Designing a 65-residue minibinder against a DUF2237 domain-containing protein

The target is a DUF2237 domain-containing protein from Acinetobacter; the sequence shown may be one domain of it.

Target sequence: MSIHPDPNINRLNVLGEPLSSCCFDPITGYFRNGFCHTATTDLGQHTVCAQMTSEFLNYSQKVGNDLITPFPEAGFPGLKPGDFWCICVTRWVDAYQDGYAPPIKIQACHQAALSYVPLDVLMDYAV

Starting binder sequence: QKSFSYRLLEAFLKQQSDFSEKEIEIILKEYEKNPKFARRANMYLEVNMHKPSELIEFLKKKVFQ

All structures, contacts and binding effects described here were computed, and none was measured.

1. Design 1 made one mutation, F4N, in the starting design, which served as the first current lead. F4 sits on the binder's helix 1, where its aromatic ring was modelled against the target's C88, T90 and R91. The mutant was plainly inferior by the score, so the starting design remained the current lead. The model did not settle on a placement for N4, so its contacts are unknown. A likely reason is that asparagine is smaller and polar, and cannot replace the nonpolar surface of a phenylalanine ring.

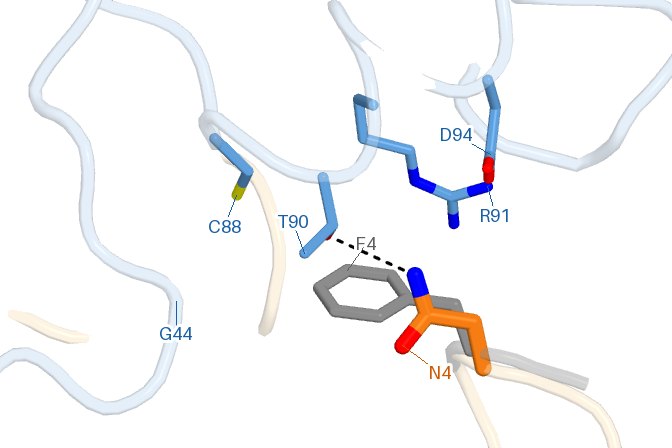
The binder's F4N mutation near the target's G44, C88, T90, R91 and D94, with the old side chain in gray, the new one in orange and the target's residues in blue. Here and below, any dashes link polar atoms that lie close in one sampled model; the text goes by what most predictions agree on, which may be fewer bonds.

2. Design 2 tested Q15Y, also on helix 1. Q15 lay against the target's L43 in the current lead. Computed binding stayed about level, and the mutation was not carried forward. Y15 was modelled against the same L43. Tyrosine is larger and aromatic, but it reached no additional target residue, which may be why the swap made little difference.

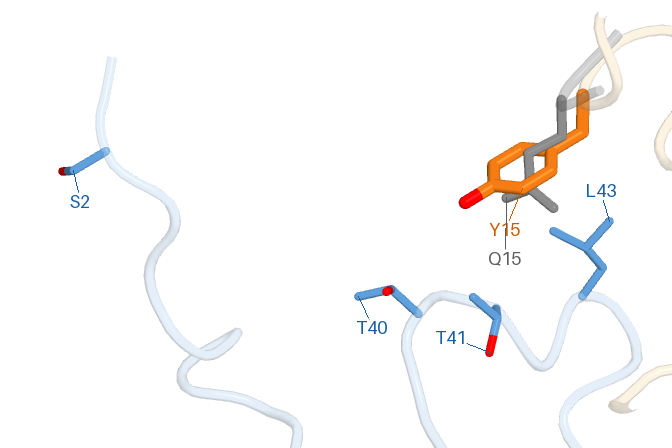
The binder's Q15Y mutation near the target's S2, T40, T41 and L43.

3. Design 3 combined A11L + Q15S + E46K. On helix 1, A11 made only marginal contact with the target's L43, while Q15 rested on that same residue. On helix 3, the binder's E46 did more: its backbone hydrogen-bonded to the target's H46, and its side chain lay against N65 and formed a salt bridge with R91. The triple mutant underperformed the current lead in silico by a wide margin and was set aside. None of the three new residues had a reliable modelled position. Lysine would put a positive charge where the lead had a negative one facing R91, a probable source of trouble, but the three effects cannot be separated here.

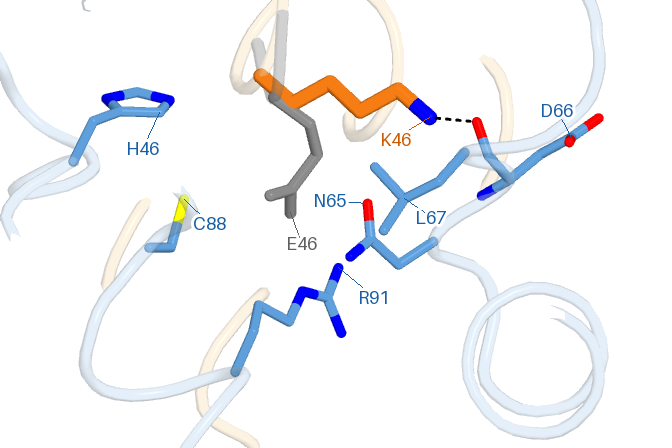
The binder's E46K mutation near the target's H46, N65, D66, L67, C88 and R91.

4. Design 4 returned to position 11 with a single mutation, A11W. The alanine it replaced only grazed the target's L43. Computed binding went down sharply, and the current lead was unchanged. No dependable contacts could be read for W11. Tryptophan is far bulkier than alanine, so crowding is a reasonable inference, though the model does not show it directly.

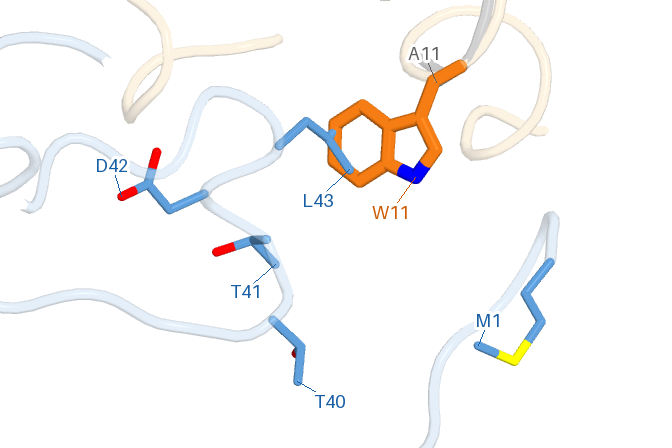
The binder's A11W mutation, laid onto the earlier design's pose, near the target's M1, T40, T41, D42 and L43.

5. Design 5 joined E21P + V47I + H50N. E21, on helix 2, had no steady contact with the target. V47, on helix 3, made a backbone hydrogen bond to the target's R32 and placed its side chain against F76. H50, in the following loop, lay against Y30 and R32. This design outperformed the current lead in silico and replaced it, so all three mutations were carried forward. I47 kept the backbone bond and the F76 contact and added L67, while N50 kept Y30 but lost R32. Isoleucine's slightly larger nonpolar side chain may have helped, but the credit cannot be divided among the three.

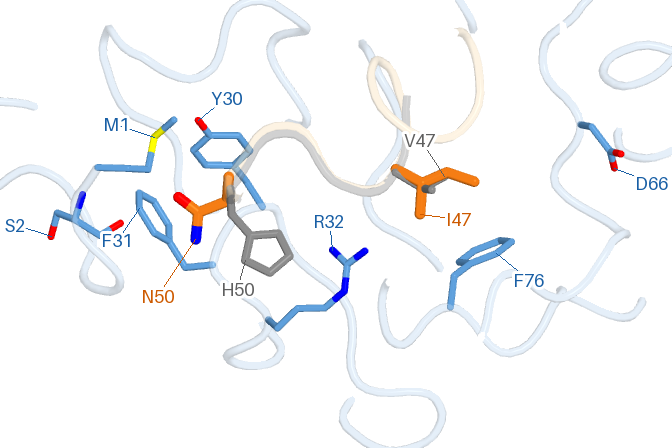
The binder's V47I and H50N mutations near the target's M1, S2, Y30, F31, R32, D66 and F76.

6. Design 6 carried R40L + E46Y + E54Q. R40, on helix 3, lay against the target's F71 and formed a salt bridge with E73. The binder's E46 still had its backbone bond to H46, its contact with N65 and its salt bridge with R91. E54, on helix 4, came only marginally near E73. The result was far inferior by the score, and the lead stood. The model gave no trustworthy placement for the new residues. Leucine and tyrosine are both uncharged, so the two salt bridges could not have been kept, which probably contributed; the share of each mutation is unknown.

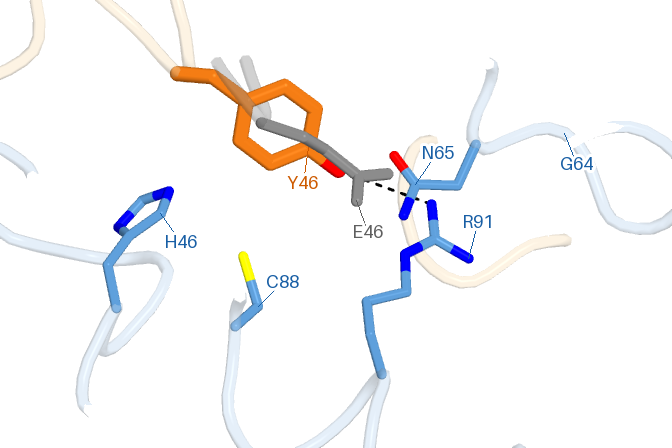
The binder's E46Y mutation near the target's H46, G64, N65, C88 and R91.

7. Design 7 changed only the binder's E46, as E46P. The glutamate had the same roles as before: a backbone hydrogen bond to the target's H46, packing against N65 and a salt bridge with R91. The mutant fell far behind the current lead in predicted binding and was dropped. P46 had no confidently modelled contacts. Proline has no acidic group to pair with R91, a likely part of the loss, and here no other mutation shares the blame.

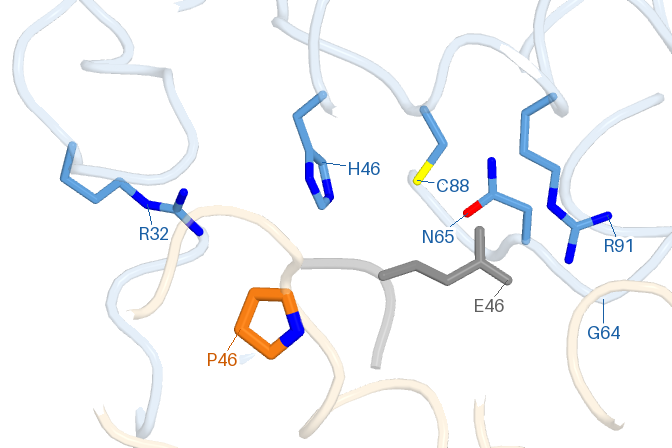
The binder's E46P mutation, laid onto the earlier design's pose, near the target's R32, H46, G64, N65, C88 and R91.

8. Design 8 combined E46R + I47G + M49A. In the current lead, the binder's E46 held H46, N65 and R91 as described. I47 made its backbone bond to R32 and lay against L67 and F76, and M49, in the loop, touched Y30 and L43. Computed binding dropped steeply, and none of the mutations was kept. The new side chains could not be placed with confidence. Arginine would set like charges facing each other at R91, while glycine and alanine would offer less nonpolar surface; any of these may have contributed.

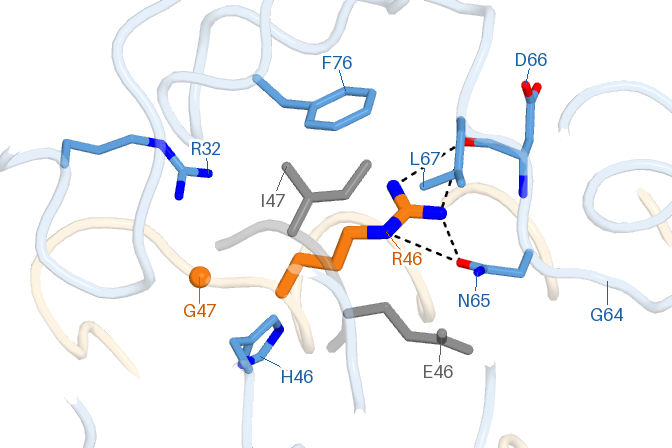
The binder's E46R and I47G mutations near the target's R32, H46, G64, N65, D66, L67 and F76.

9. Design 9 brought together F4H + N50S + E54A. F4 covered the target's C88, T90 and R91, N50 lay against Y30, and E54 made only slight contact with E73. The design was clearly inferior by the score, and the lead did not change. The model left the mutated positions unresolved. Histidine is aromatic like phenylalanine but more polar, which may suit this contact less well, although the other two mutations could also have played a part.

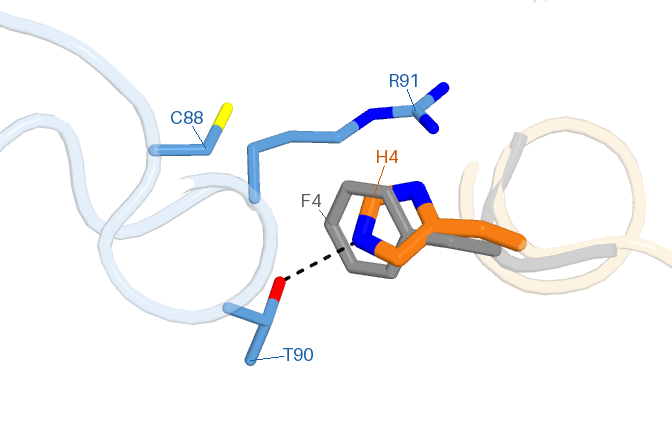
The binder's F4H mutation near the target's C88, T90 and R91.

10. Design 10 tried F4W + R40E + E54H. The old F4 touched C88, T90 and R91; R40 lay against F71 and paired with E73; E54 was at the margin near E73. This combination underperformed in silico by a large amount and was discarded. No contacts could be assigned to the new residues with confidence. Glutamate at position 40 would bring a negative charge toward the target's negative E73, a plausible cause, but the larger ring at position 4 was not tested separately.

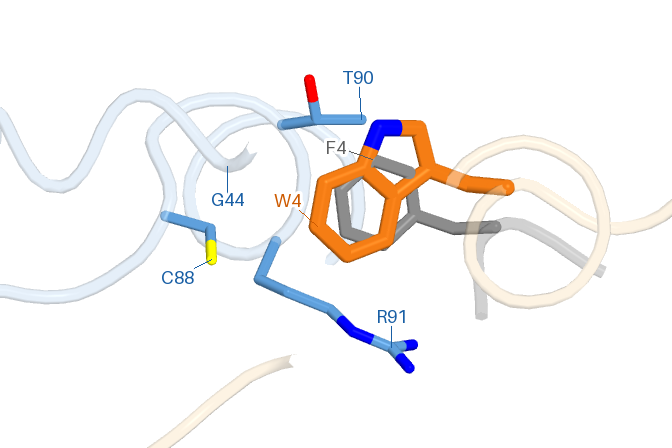
The binder's F4W mutation near the target's G44, C88, T90 and R91.

11. Design 11 made the single mutation M49P. In the current lead, M49 sat in the loop after helix 3 and touched the target's Y30 and L43. The mutant was superior by the score and became the current lead, with M49P carried forward. P49 kept Y30, gave up L43 and gained the target's H46. Nearby, the binder's E46 exchanged its contact with N65 for one with C88. Proline is nonpolar and more rigid than methionine, which may have favored this loop in the prediction.

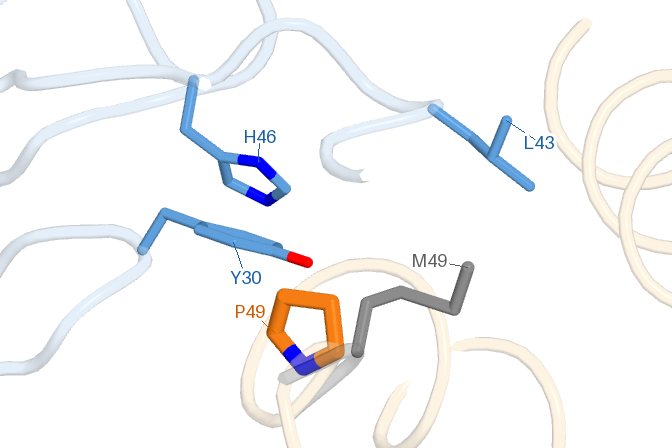
The binder's M49P mutation near the target's Y30, L43 and H46.

12. Design 12 combined R39H + E46L + N50E. R39, on helix 3, formed a salt bridge with the target's D66. The binder's E46 kept its backbone bond to H46 and its salt bridge with R91 and now lay against C88, while N50 touched Y30. Predicted binding was far weaker, and the lead was retained. No reliable contacts emerged for the three replacements. Leucine cannot form a salt bridge with R91, a probable contributor, though the bundle does not isolate it.

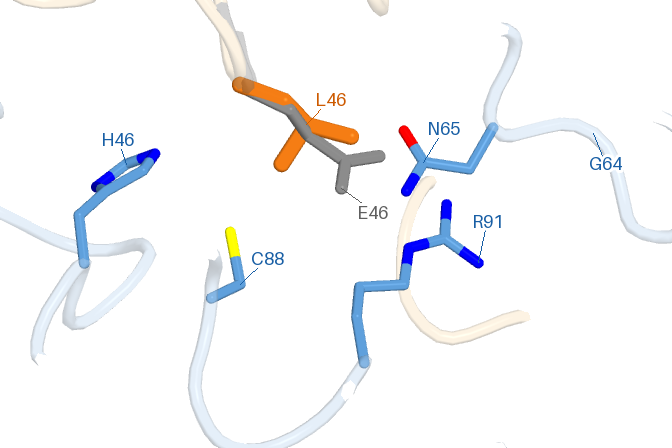
The binder's E46L mutation near the target's H46, G64, N65, C88 and R91.

13. Design 13 tested E46G alone. The glutamate's contacts were those just described: the backbone bond to the target's H46, packing on C88 and the salt bridge with R91. Once more the mutant was inferior by a wide margin in the computed ranking, and the lead held. G46 was not placed with confidence. Glycine has no side chain to contact C88 or pair with R91, and that absence is the simplest explanation.

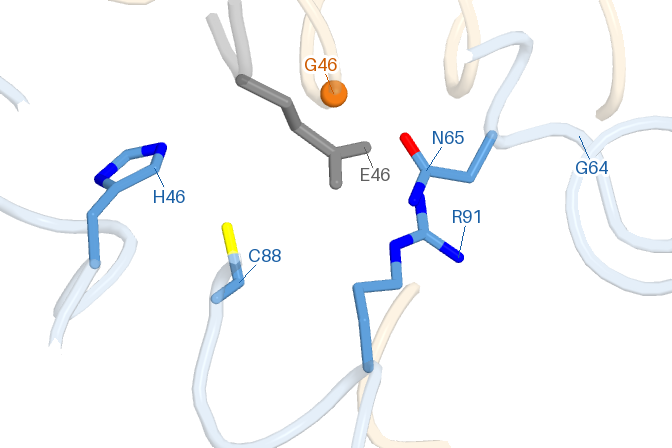
The binder's E46G mutation near the target's H46, G64, N65, C88 and R91.

14. Design 14 made the mutation R39K. R39 formed a salt bridge with the target's D66. The score barely distinguished the mutant from the current lead, and R39 was kept. K39 preserved the salt bridge and also lay against D66. Both residues are positively charged, which probably explains the near tie.

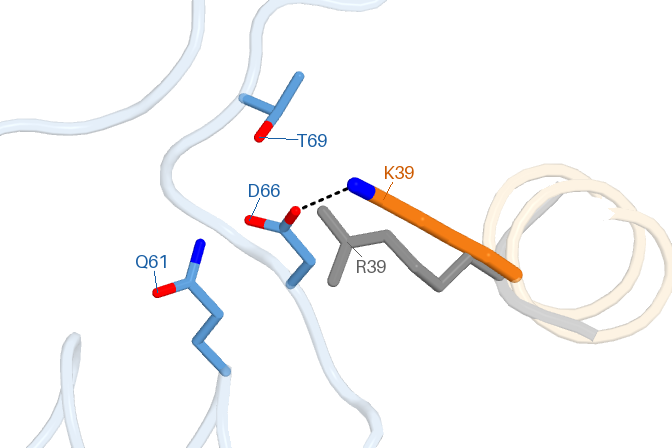
The binder's R39K mutation near the target's Q61, D66 and T69.

15. Design 15 changed one loop residue, N48L. N48 lay against the target's A74. The mutant outperformed the current lead in silico by a large margin and took its place, carrying N48L forward. L48 kept A74 and added F71. Elsewhere, the binder's L8 gained G44 and K51 gained A74, while N50 lost Y30. Replacing a polar side chain with a nonpolar one beside phenylalanine and alanine is a plausible reason for the predicted gain.

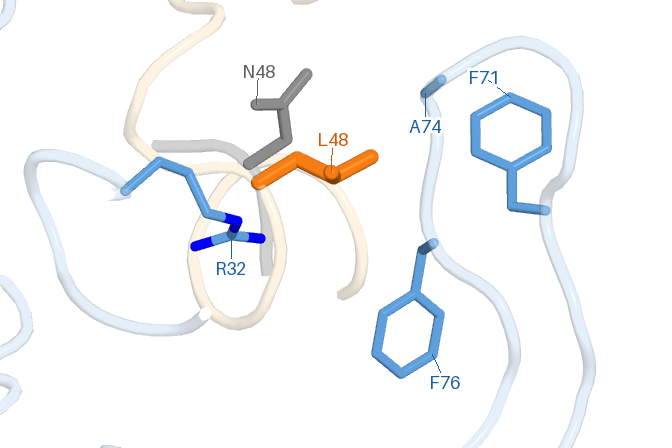
The binder's N48L mutation near the target's R32, F71, A74 and F76.

16. Design 16 joined Q16L + E30K + K51E. Neither Q16 nor E30 had a steady target contact, while K51 lay against A74. Computed binding went down heavily, and all three mutations were left behind. L16 and K30 still made no steady contact, and E51 lost A74. The binder's M43 gained F76, E46 packed against R91 and L48 reached R32, but N42 lost its side-chain hydrogen bond to the backbone of G64. Reversing the charge at position 51, near the target's acidic E73 in sequence, may have hurt, but the contacts do not settle the cause.

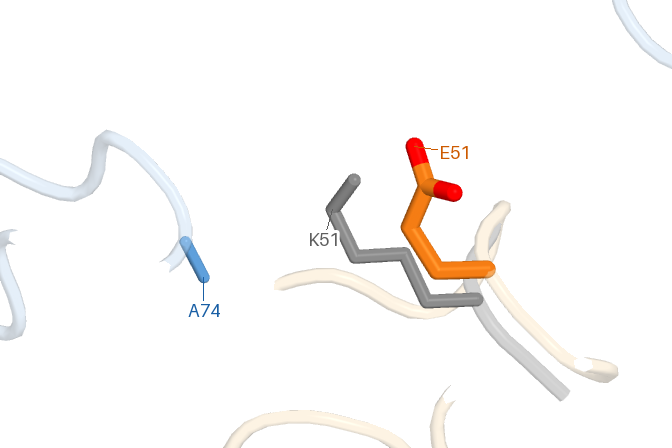
The binder's K51E mutation near the target's A74.

17. Design 17 tested L8W on helix 1. L8 lay against the target's L43 and G44. The mutant was far inferior by the score, and the lead was unchanged. W8 had no confident placement. Tryptophan is much larger than leucine and may be too bulky for this spot.

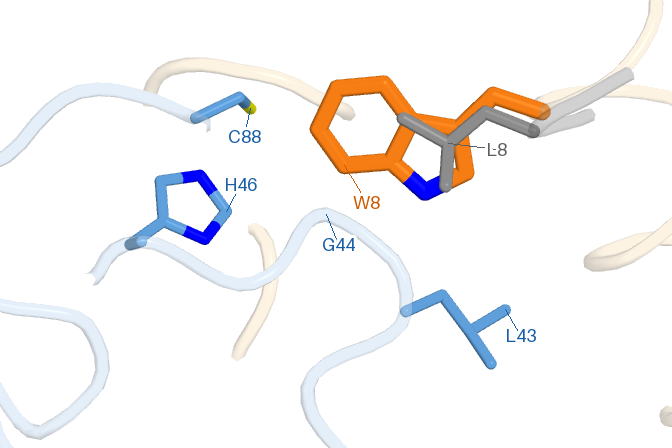
The binder's L8W mutation near the target's L43, G44, H46 and C88.

18. Design 18 made the mutation Q15E. Q15 rested against the target's L43. Computed binding was essentially unchanged, and Q15 stayed. E15 touched the same residue, so the added negative charge appears to have mattered little here.

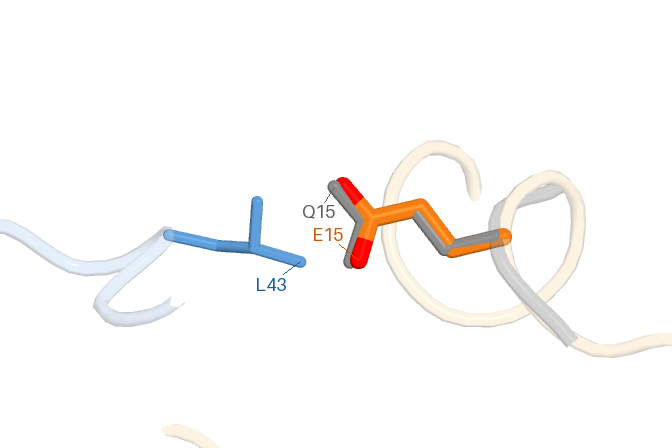
The binder's Q15E mutation near the target's L43.

The best design overall was Design 15, which ranked far above the starting design in the predictions. It carries E21P + V47I + N48L + M49P + H50N.

Final binder sequence: QKSFSYRLLEAFLKQQSDFSPKEIEIILKEYEKNPKFARRANMYLEILPNKPSELIEFLKKKVFQ

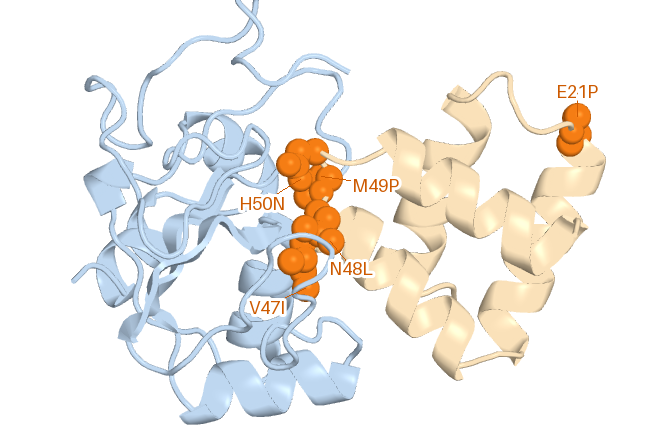
The whole final complex, with the target in pale blue, the binder in pale orange and the side chains that differ from the start shown as orange spheres.

What the predictions favor is a binder that combines nonpolar contacts with well-placed charges. Position 46 is the clearest case. It calls for glutamate, whose negative charge faces the target's R91. All six replacements ranked far worse, and proline and glycine did so as single mutations.

On helix 1, position 4 favors phenylalanine against C88, T90 and R91. Asparagine alone was worse there, while histidine and tryptophan were tested only in combinations. Position 8 favors leucine over tryptophan, and position 11 should stay small, since tryptophan alone was strongly disfavored. Position 15 is more forgiving, with glutamine, tyrosine and glutamate scoring about the same.

The end of helix 3 and the loop after it favor nonpolar residues: leucine at 48, beside F71 and A74, and proline at 49, beside Y30 and H46. Both gained as single mutations. Isoleucine at 47 fits the same pattern, but it arrived with two other changes, so its own value is unproven.

Positive charge seems useful facing the target's acidic residues. At position 39, arginine and lysine served equally well opposite D66. Keeping arginine at 40, opposite E73, and lysine at 51 is a sensible precaution, although their replacements were tested only in bundles. The main things to avoid are losing the acid at 46, placing tryptophan at 8 or 11, and trading the phenylalanine at 4 for a small polar residue.